# Redesigning a minibinder for a LuxR-family response regulator

A tyrosine, flanked on its helix by a lysine and an arginine, marks the site studied here. It belongs to a two-component transcriptional regulator of the LuxR family from Burkholderiales, and the sequence shown may be a single domain of that protein.

Target sequence: MLRALQNHPTGNGIVPDAEPSPLSARETEILHLLAKGMSFNEIGEILTISPHTVTAHIKKIYRKLQVHSRGEAVYEASQMGLLHN

Starting minibinder, 93 residues: SSLRAQLEAQEQQIIDDIQIHLMFREEGRRRVREAERLLREAERSGASPDEVRRARQQLEDEIDMFERTERALVANRRALAEVRAALAALAAQ

Backbone model:
């Protein structure tokens, strides 16, 4: 239907559930592995998903956190309390 | 682990980051073009000054994000070359 259009460009204005958590459970798992220094291939092996799927999740993570690198993502996630030791 | 192993891990992390930046580059061009179009529509339609200001701010934000991605890509390509040179120097010892 038109679900992709409704979810993509206007998340702030159309979706009434504003950010109970910025990341999905899978995105959070991937973020933790990124923070450990894992490569995309290693993350895919650990989670039993393809490297292309890992990359797609990382793109979503970076967009949600408004960051452009692994270092920025880890730092921002730490500041937001998304990394659990 | 050895210096070689550390450099190889760094190389892979840089390669991974370049892949992400290339994906963002394509989307960034699209986002800037769309923000430009929306600003022109607001100006042409006689939208309120506040609406025009918000559209202009959105365009400026998209341009900034695109330029930050481009700078990151350039920096990572340079870093990759440096890491590969260091690996080559170790192999020559």
């Amino acid at each position: 239907m038109l679900r992709a259009l409704q979810n993509h460009p206007t998340g702030n204005g159309i979706v009434p559930d504003a950010e109970p958590s910025p990341l999905s459970a899978r995105e959070t798992e991937i973020l933790h592995l990124l923070a450990k220094g894992m490569s995309f291939n290693e993350i895919g092996e650990i989670l039993t998903i393809s490297p292309h799927t890992v990359t797609a999740h990382i793109k979503k993570i970076y967009r949600k956190l408004q960051v452009h690198s692994r270092g920025e993502a880890v730092y921002e996630a730490s500041q937001m309390g998304l990394l659990h030791n | 682990s050895s210096l070689r192993a550390q450099l190889e891990a760094q190389e892979q992390q840089i390669i991974d980051d370049i892949q992400i930046h290339l994906m963002f580059r394509e989307e960034g061009r699209r986002r800037v073009r769309e923000a430009e179009r929306l600003l022109r529509e607001a100006e042409r339609s006689g939208a309120s000054p506040d609406e025009v200001r918000r559209a202009r701010q959105q365009l400026e934000d998209e341009i900034d994000m695109f330029e930050r991605t481009e700078r990151a890509l350039v920096a990572n390509r340079r870093a990759l070359a440096e890491v590969r040179a260091a690996l080559a120097a170790l192999a020559a010892q």

The binder's first helix lies across the target's F40, T55, I58, K59 and Y62, with the target's R63 and R70 nearby. Its second helix reaches the target's H68, which sits in a loop. Every structure and every effect on binding described here is computed rather than measured. Each variant is built on the running best and compared with it, beginning with the starting design.

## I20S

The binder's I20, in the first helix, nestles against the target's F40, T55, I58 and Y62. With serine in its place, the variant scores below the starting design. No reliable bound structure emerges. Serine is small and polar, so it probably leaves this largely hydrophobic patch poorly covered.

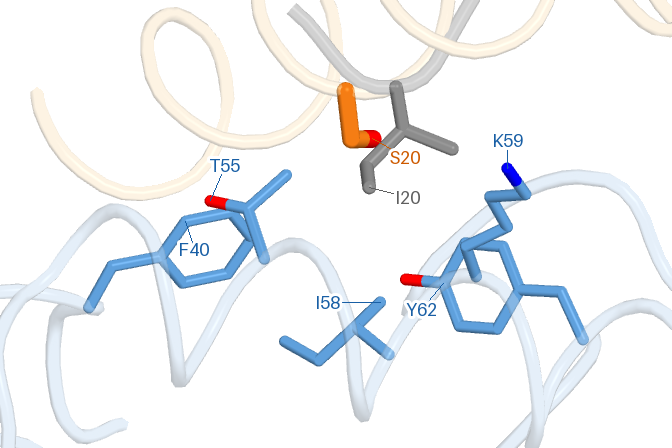
I20S near the target's F40, T55, I58, K59 and Y62, with the old side chain in gray, the new one in orange and target residues in blue. In every panel, a dashed line is a polar contact in that particular model; the description keeps to bonds found in a majority of the models.

## E27L

Two turns farther along, the binder's E27 forms salt bridges with the target's K59 and R63. E27L is a poorer predicted binder, and its placement on the target is uncertain. A likely reason is that leucine, being pure hydrocarbon, offers no polar partner for the tips of these basic side chains.

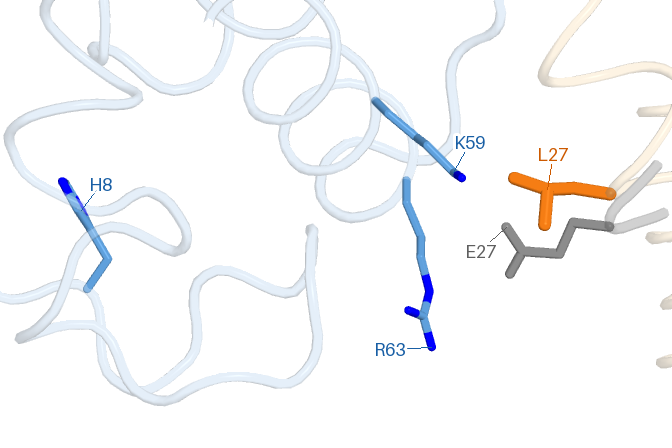
E27L with the target's H8, K59 and R63.

## F24L

The binder's F24 rests its ring against the target's K59, Y62 and R63. Exchanging it for leucine gives a variant that scores far above the starting design, and F24L becomes the running best.

Leucine keeps contact with the target's K59 and Y62, and the interface adjusts around it. The binder's D17 gains hydrogen bonds to the target's Y62 and the backbone of R70, and the binder's M23 reaches the target's A56. The binder's Q13 loses its hydrogen bond to the backbone of the target's G37. These scattered changes suggest that a smaller hydrophobic side chain lets the whole helix settle more comfortably than a rigid ring does.

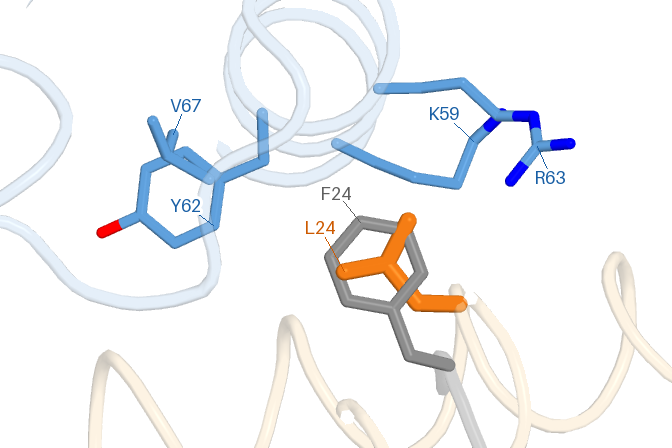
F24L with the target's K59, Y62, R63 and V67.

## D16E

In the first helix, the binder's D16 lies against the target's F40, hydrogen bonds to its backbone and makes a salt bridge with the target's R70. D16E lengthens the side chain by one methylene group. It is a better predicted binder and joins F24L in the running best.

Glutamate preserves the aspartate's interactions and also touches the target's S39, although the binder's D17 gives up its hydrogen bond to the backbone of the target's R70. The extra reach probably lets the carboxylate meet its polar partners more easily while the carbon chain covers more surface.

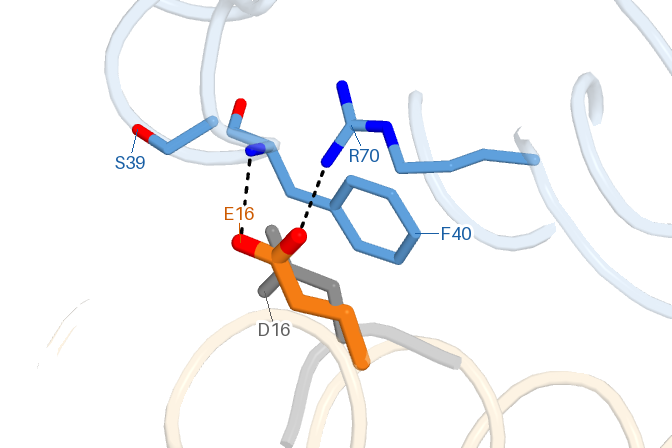
D16E with the target's S39, F40 and R70.

## L24Y

In the running best, the binder's L24 touches the target's K59, Y62 and R63. Tyrosine at this position scores far below leucine.

Y24 meets the target's K59 and R63 but not Y62. The binder's D17 recovers its hydrogen bond to the backbone of the target's R70, while the binder's E27 loses both its packing and its salt bridge with the target's R63. Phenylalanine and tyrosine each trail leucine, which suggests that an aromatic ring is too bulky for this spot.

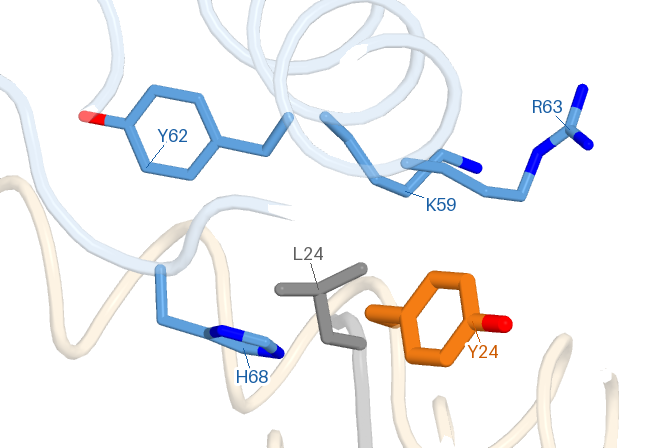
L24Y with the target's K59, Y62, R63 and H68.

## M65G

On the second helix, the binder's M65 now lies against the target's R63, Q66 and H68. M65G removes the side chain altogether, and the result is a much poorer predicted binder.

Glycine makes no lasting contact with the target, and its neighbors suffer too. The binder's E27 stops packing against the target's R63, the binder's E62 loses a salt bridge to that arginine, and the binder's T69 loses a hydrogen bond to the target's H68. The methionine's bulk probably supports this whole region, and glycine's flexibility may also loosen the helix.

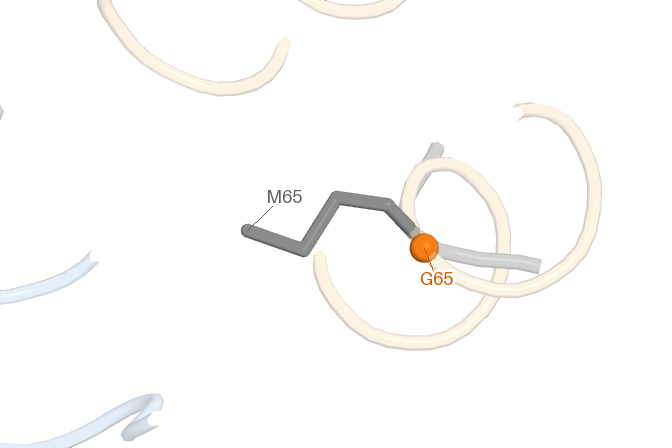
M65G, with the old binder overlaid on the new pose and no target residue near enough to be drawn.

## R31V

The binder's R31, in the first helix, leans against the target's R63, bringing like charges close together. R31V substitutes a short, neutral side chain and scores below the running best.

Valine only grazes the target's R63, and the binder's E27 no longer packs against it either. The contact made by the long arginine seems to outweigh any repulsion. Arginines can stack against each other, especially when a nearby acid offsets their charge.

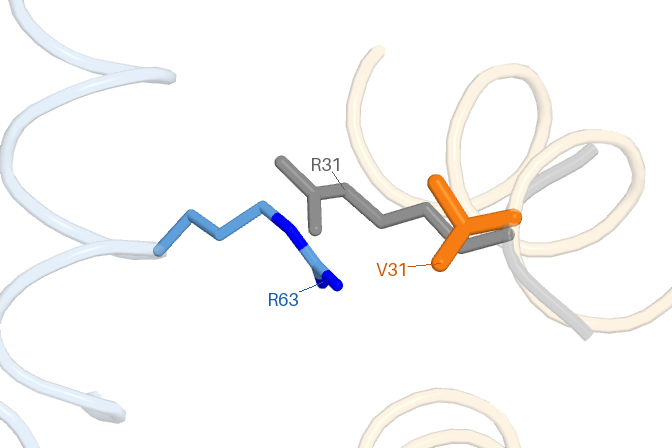
R31V with the target's R63.

## T69H

In the second helix, the binder's T69 hydrogen bonds to the target's H68 through both its backbone and its side chain. The histidine variant falls far below the running best in score. Its binding mode cannot be modelled with confidence, so the cause is uncertain, but a ring may simply not fit where the compact threonine does.

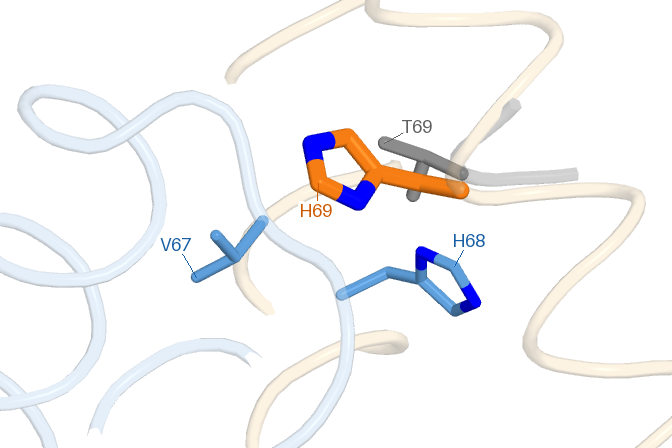
T69H with the target's V67 and H68.

## E16L

The binder's E16 touches the target's S39 and F40, hydrogen bonds to the backbone of F40 and pairs with the target's R70. Leucine here makes a far poorer predicted binder, with no dependable model of the complex. Although a hydrophobic side chain could lie against the phenylalanine, it can form neither the hydrogen bond nor the salt bridge, which probably explains the drop.

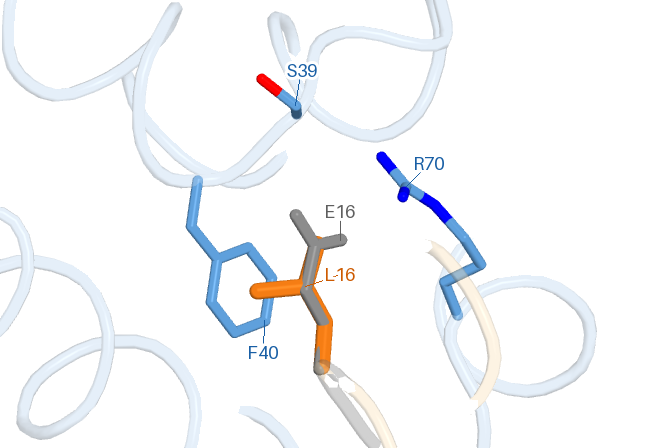
E16L, with the variant overlaid on the earlier design's pose beside the target's S39, F40 and R70.

## R31L

Leucine is next to replace the binder's R31, the arginine that rests on the target's R63. This variant scores below the running best.

Like valine, leucine scarcely reaches the target's R63, and the packing of the binder's E27 against that residue again disappears. The shared pattern suggests that position 31 benefits from arginine's length, or perhaps its flat charged tip.

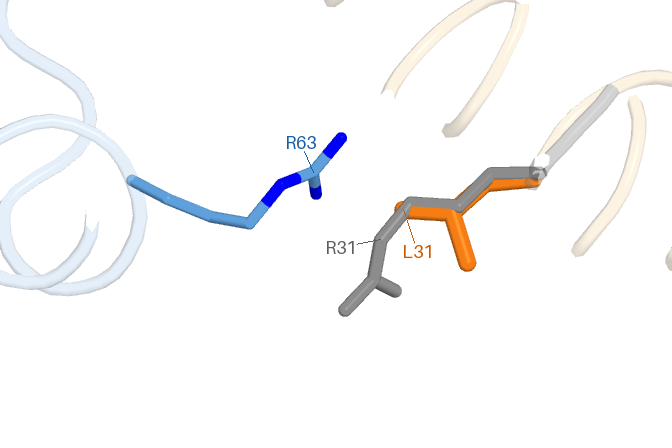
R31L, with the old binder overlaid on the new pose beside the target's R63.

## E16H

E16H puts an imidazole ring where the binder's glutamate engages the target's S39, F40 and R70. Its score lands far below that of the running best.

Histidine retains only the packing against the target's F40, and the binder shifts on the target. The binder's I20 and M23 come away from the target's T55, and the binder's E27 stops packing against the target's R63. Losses so far along the helix suggest that the acid at position 16 helps hold the entire helix in place.

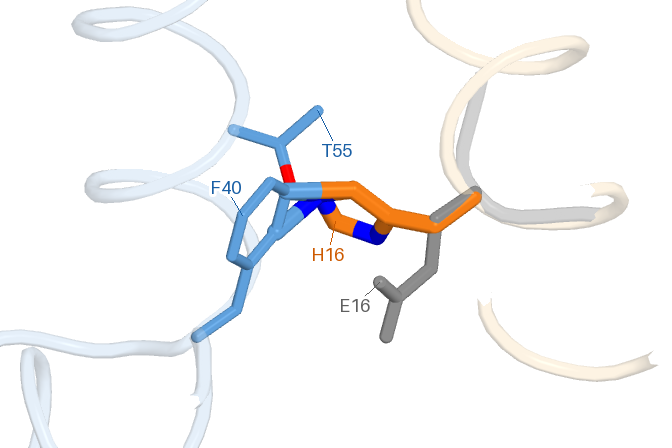
E16H, with the old binder overlaid on the new pose beside the target's F40 and T55.

## T69N

Asparagine takes the place of the binder's T69, a hydrogen-bonding partner of the target's H68. T69N is a poorer predicted binder than the running best.

N69 touches the target's H68 without hydrogen bonding to it. Packing is also lost between the binder's M23 and the target's A56, and between the binder's E27 and the target's R63. Histidine and asparagine are both polar, so the preference for threonine probably reflects its small size and the exact placement of its hydroxyl.

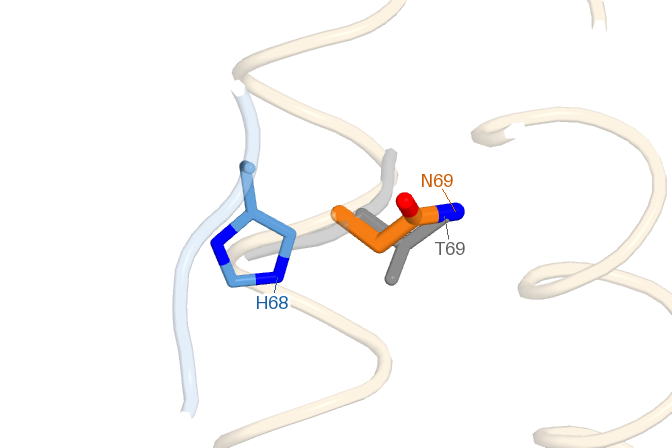
T69N, with the old binder overlaid on the new pose beside the target's H68.

## A72D

One turn along the second helix, the binder's A72 sets its methyl group against the target's H68. With aspartate there, the design scores far below the running best.

D72 still touches the target's H68, as the binder's H21 now does, and the binder's R68 gains a salt bridge with the target's E72. These contacts do not explain the decline. Possible costs include partly burying a charge and giving up alanine's strong preference for helices.

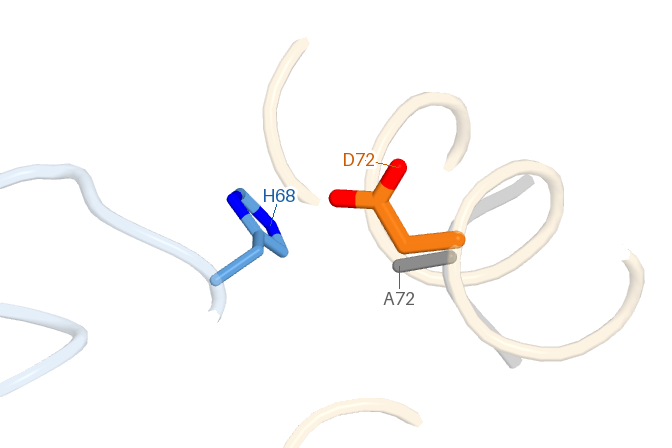
A72D with the target's H68.

## E16A

E16A trims the binder's E16 to a methyl group, removing the atoms that bond to the target's F40 backbone and R70. The variant is a much poorer predicted binder, and no trustworthy bound arrangement is found. Alanine is unlikely to clash or disturb the helix, so the missing glutamate interactions are the probable cause.

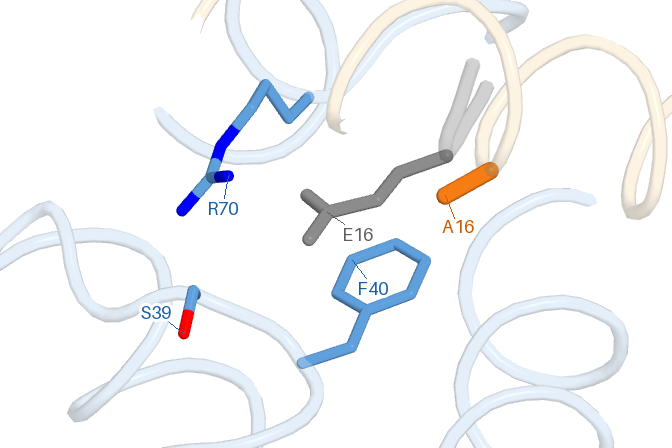
E16A with the target's S39, F40 and R70.

## E16F

Phenylalanine brings an aromatic ring to the binder's position 16, where glutamate contacts the target's S39, F40 and R70. E16F scores far below the running best.

The ring does lie against the target's F40, but the hydrogen bond, the salt bridge and the contact with the target's S39 are gone. Of the side chains tried here, the acidic ones fare best, so packing alone appears unable to replace a carboxylate.

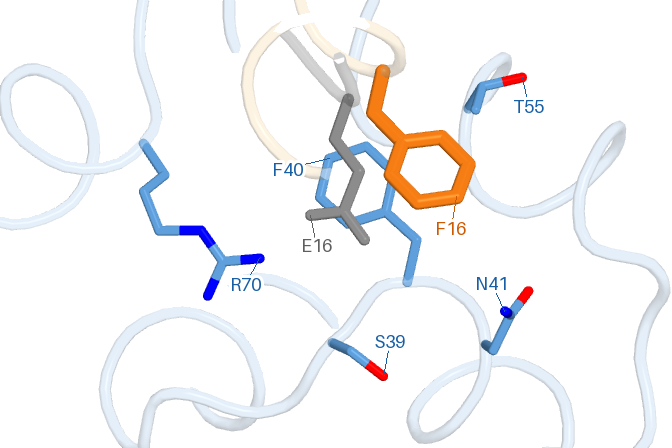
E16F with the target's S39, F40, N41, T55 and R70.

## M65F

The binder's M65, lying against the target's R63, Q66 and H68, is exchanged for phenylalanine. This variant scores above the running best and takes its place, carrying F24L and D16E along.

F65 touches the same target residues as methionine, and the binder's H21 and T69 now also pack against the target's H68. A broad, rigid ring plausibly fills the space better and steadies the histidine among its neighbors. The order of glycine, methionine and phenylalanine fits a position that rewards hydrophobic bulk.

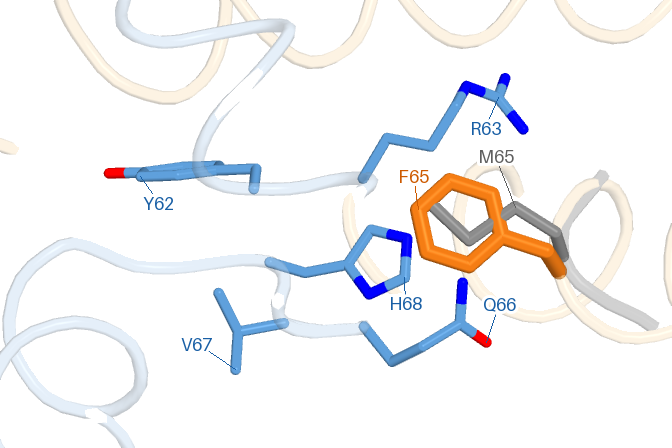
M65F, with the old binder overlaid on the new pose beside the target's Y62, R63, Q66, V67 and H68.

## E27Q

The binder's E27 packs against the target's K59 and R63 and forms salt bridges with them. E27Q keeps the shape while removing the charge. It scores about level with the running best, which retains glutamate.

Glutamine preserves the packing and hydrogen bonds to the target's R63. Set beside the leucine result, obtained on the starting design, this suggests that position 27 needs a long polar side chain more than a negative charge.

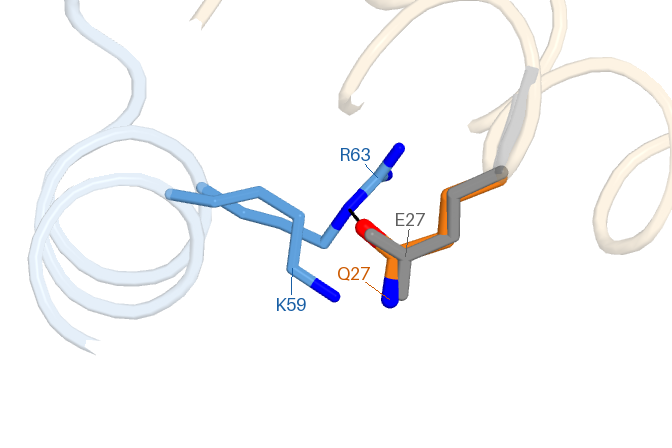
E27Q with the target's K59 and R63.

## The resulting design

The best design overall is D16E+F24L+M65F. It is a far better predicted binder than the starting design, and its interface is modelled with confidence.

Final sequence: SSLRAQLEAQEQQIIEDIQIHLMLREEGRRRVREAERLLREAERSGASPDEVRRARQQLEDEIDFFERTERALVANRRALAEVRAALAALAAQ

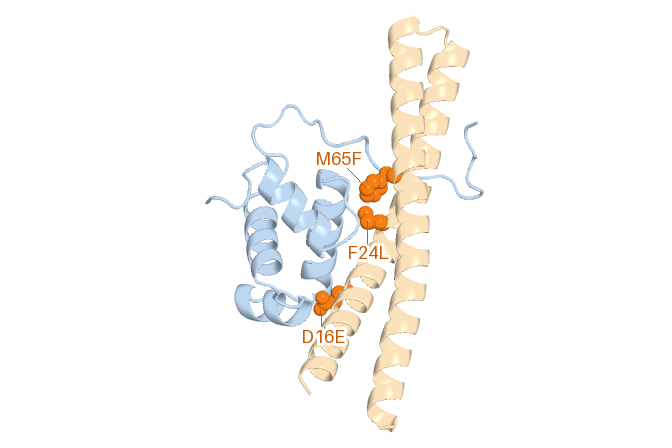
The final complex, with the target in pale blue, the binder in pale orange and the side chains that differ from the start as orange spheres.

## What this target wants from a binder

On the binder's first helix, the predictions favor an acid at position 16, preferably glutamate, to engage the target's F40 backbone and R70. They favor hydrophobic side chains in the middle, with isoleucine at 20 covering the target's F40, T55, I58 and Y62, and leucine at 24 against K59, Y62 and R63. Facing the target's basic K59 and R63, glutamate or glutamine suits the binder's position 27, and arginine is preferred at 31 despite its charge.

On the second helix, the predictions favor phenylalanine at 65, threonine at 69 and alanine at 72, all gathered around the target's H68. They argue against giving up the acid at 16, shrinking 20 to serine or 65 to glycine, placing an aromatic ring at 24, using aliphatic side chains at 27 or 31, enlarging 69, or putting aspartate at 72.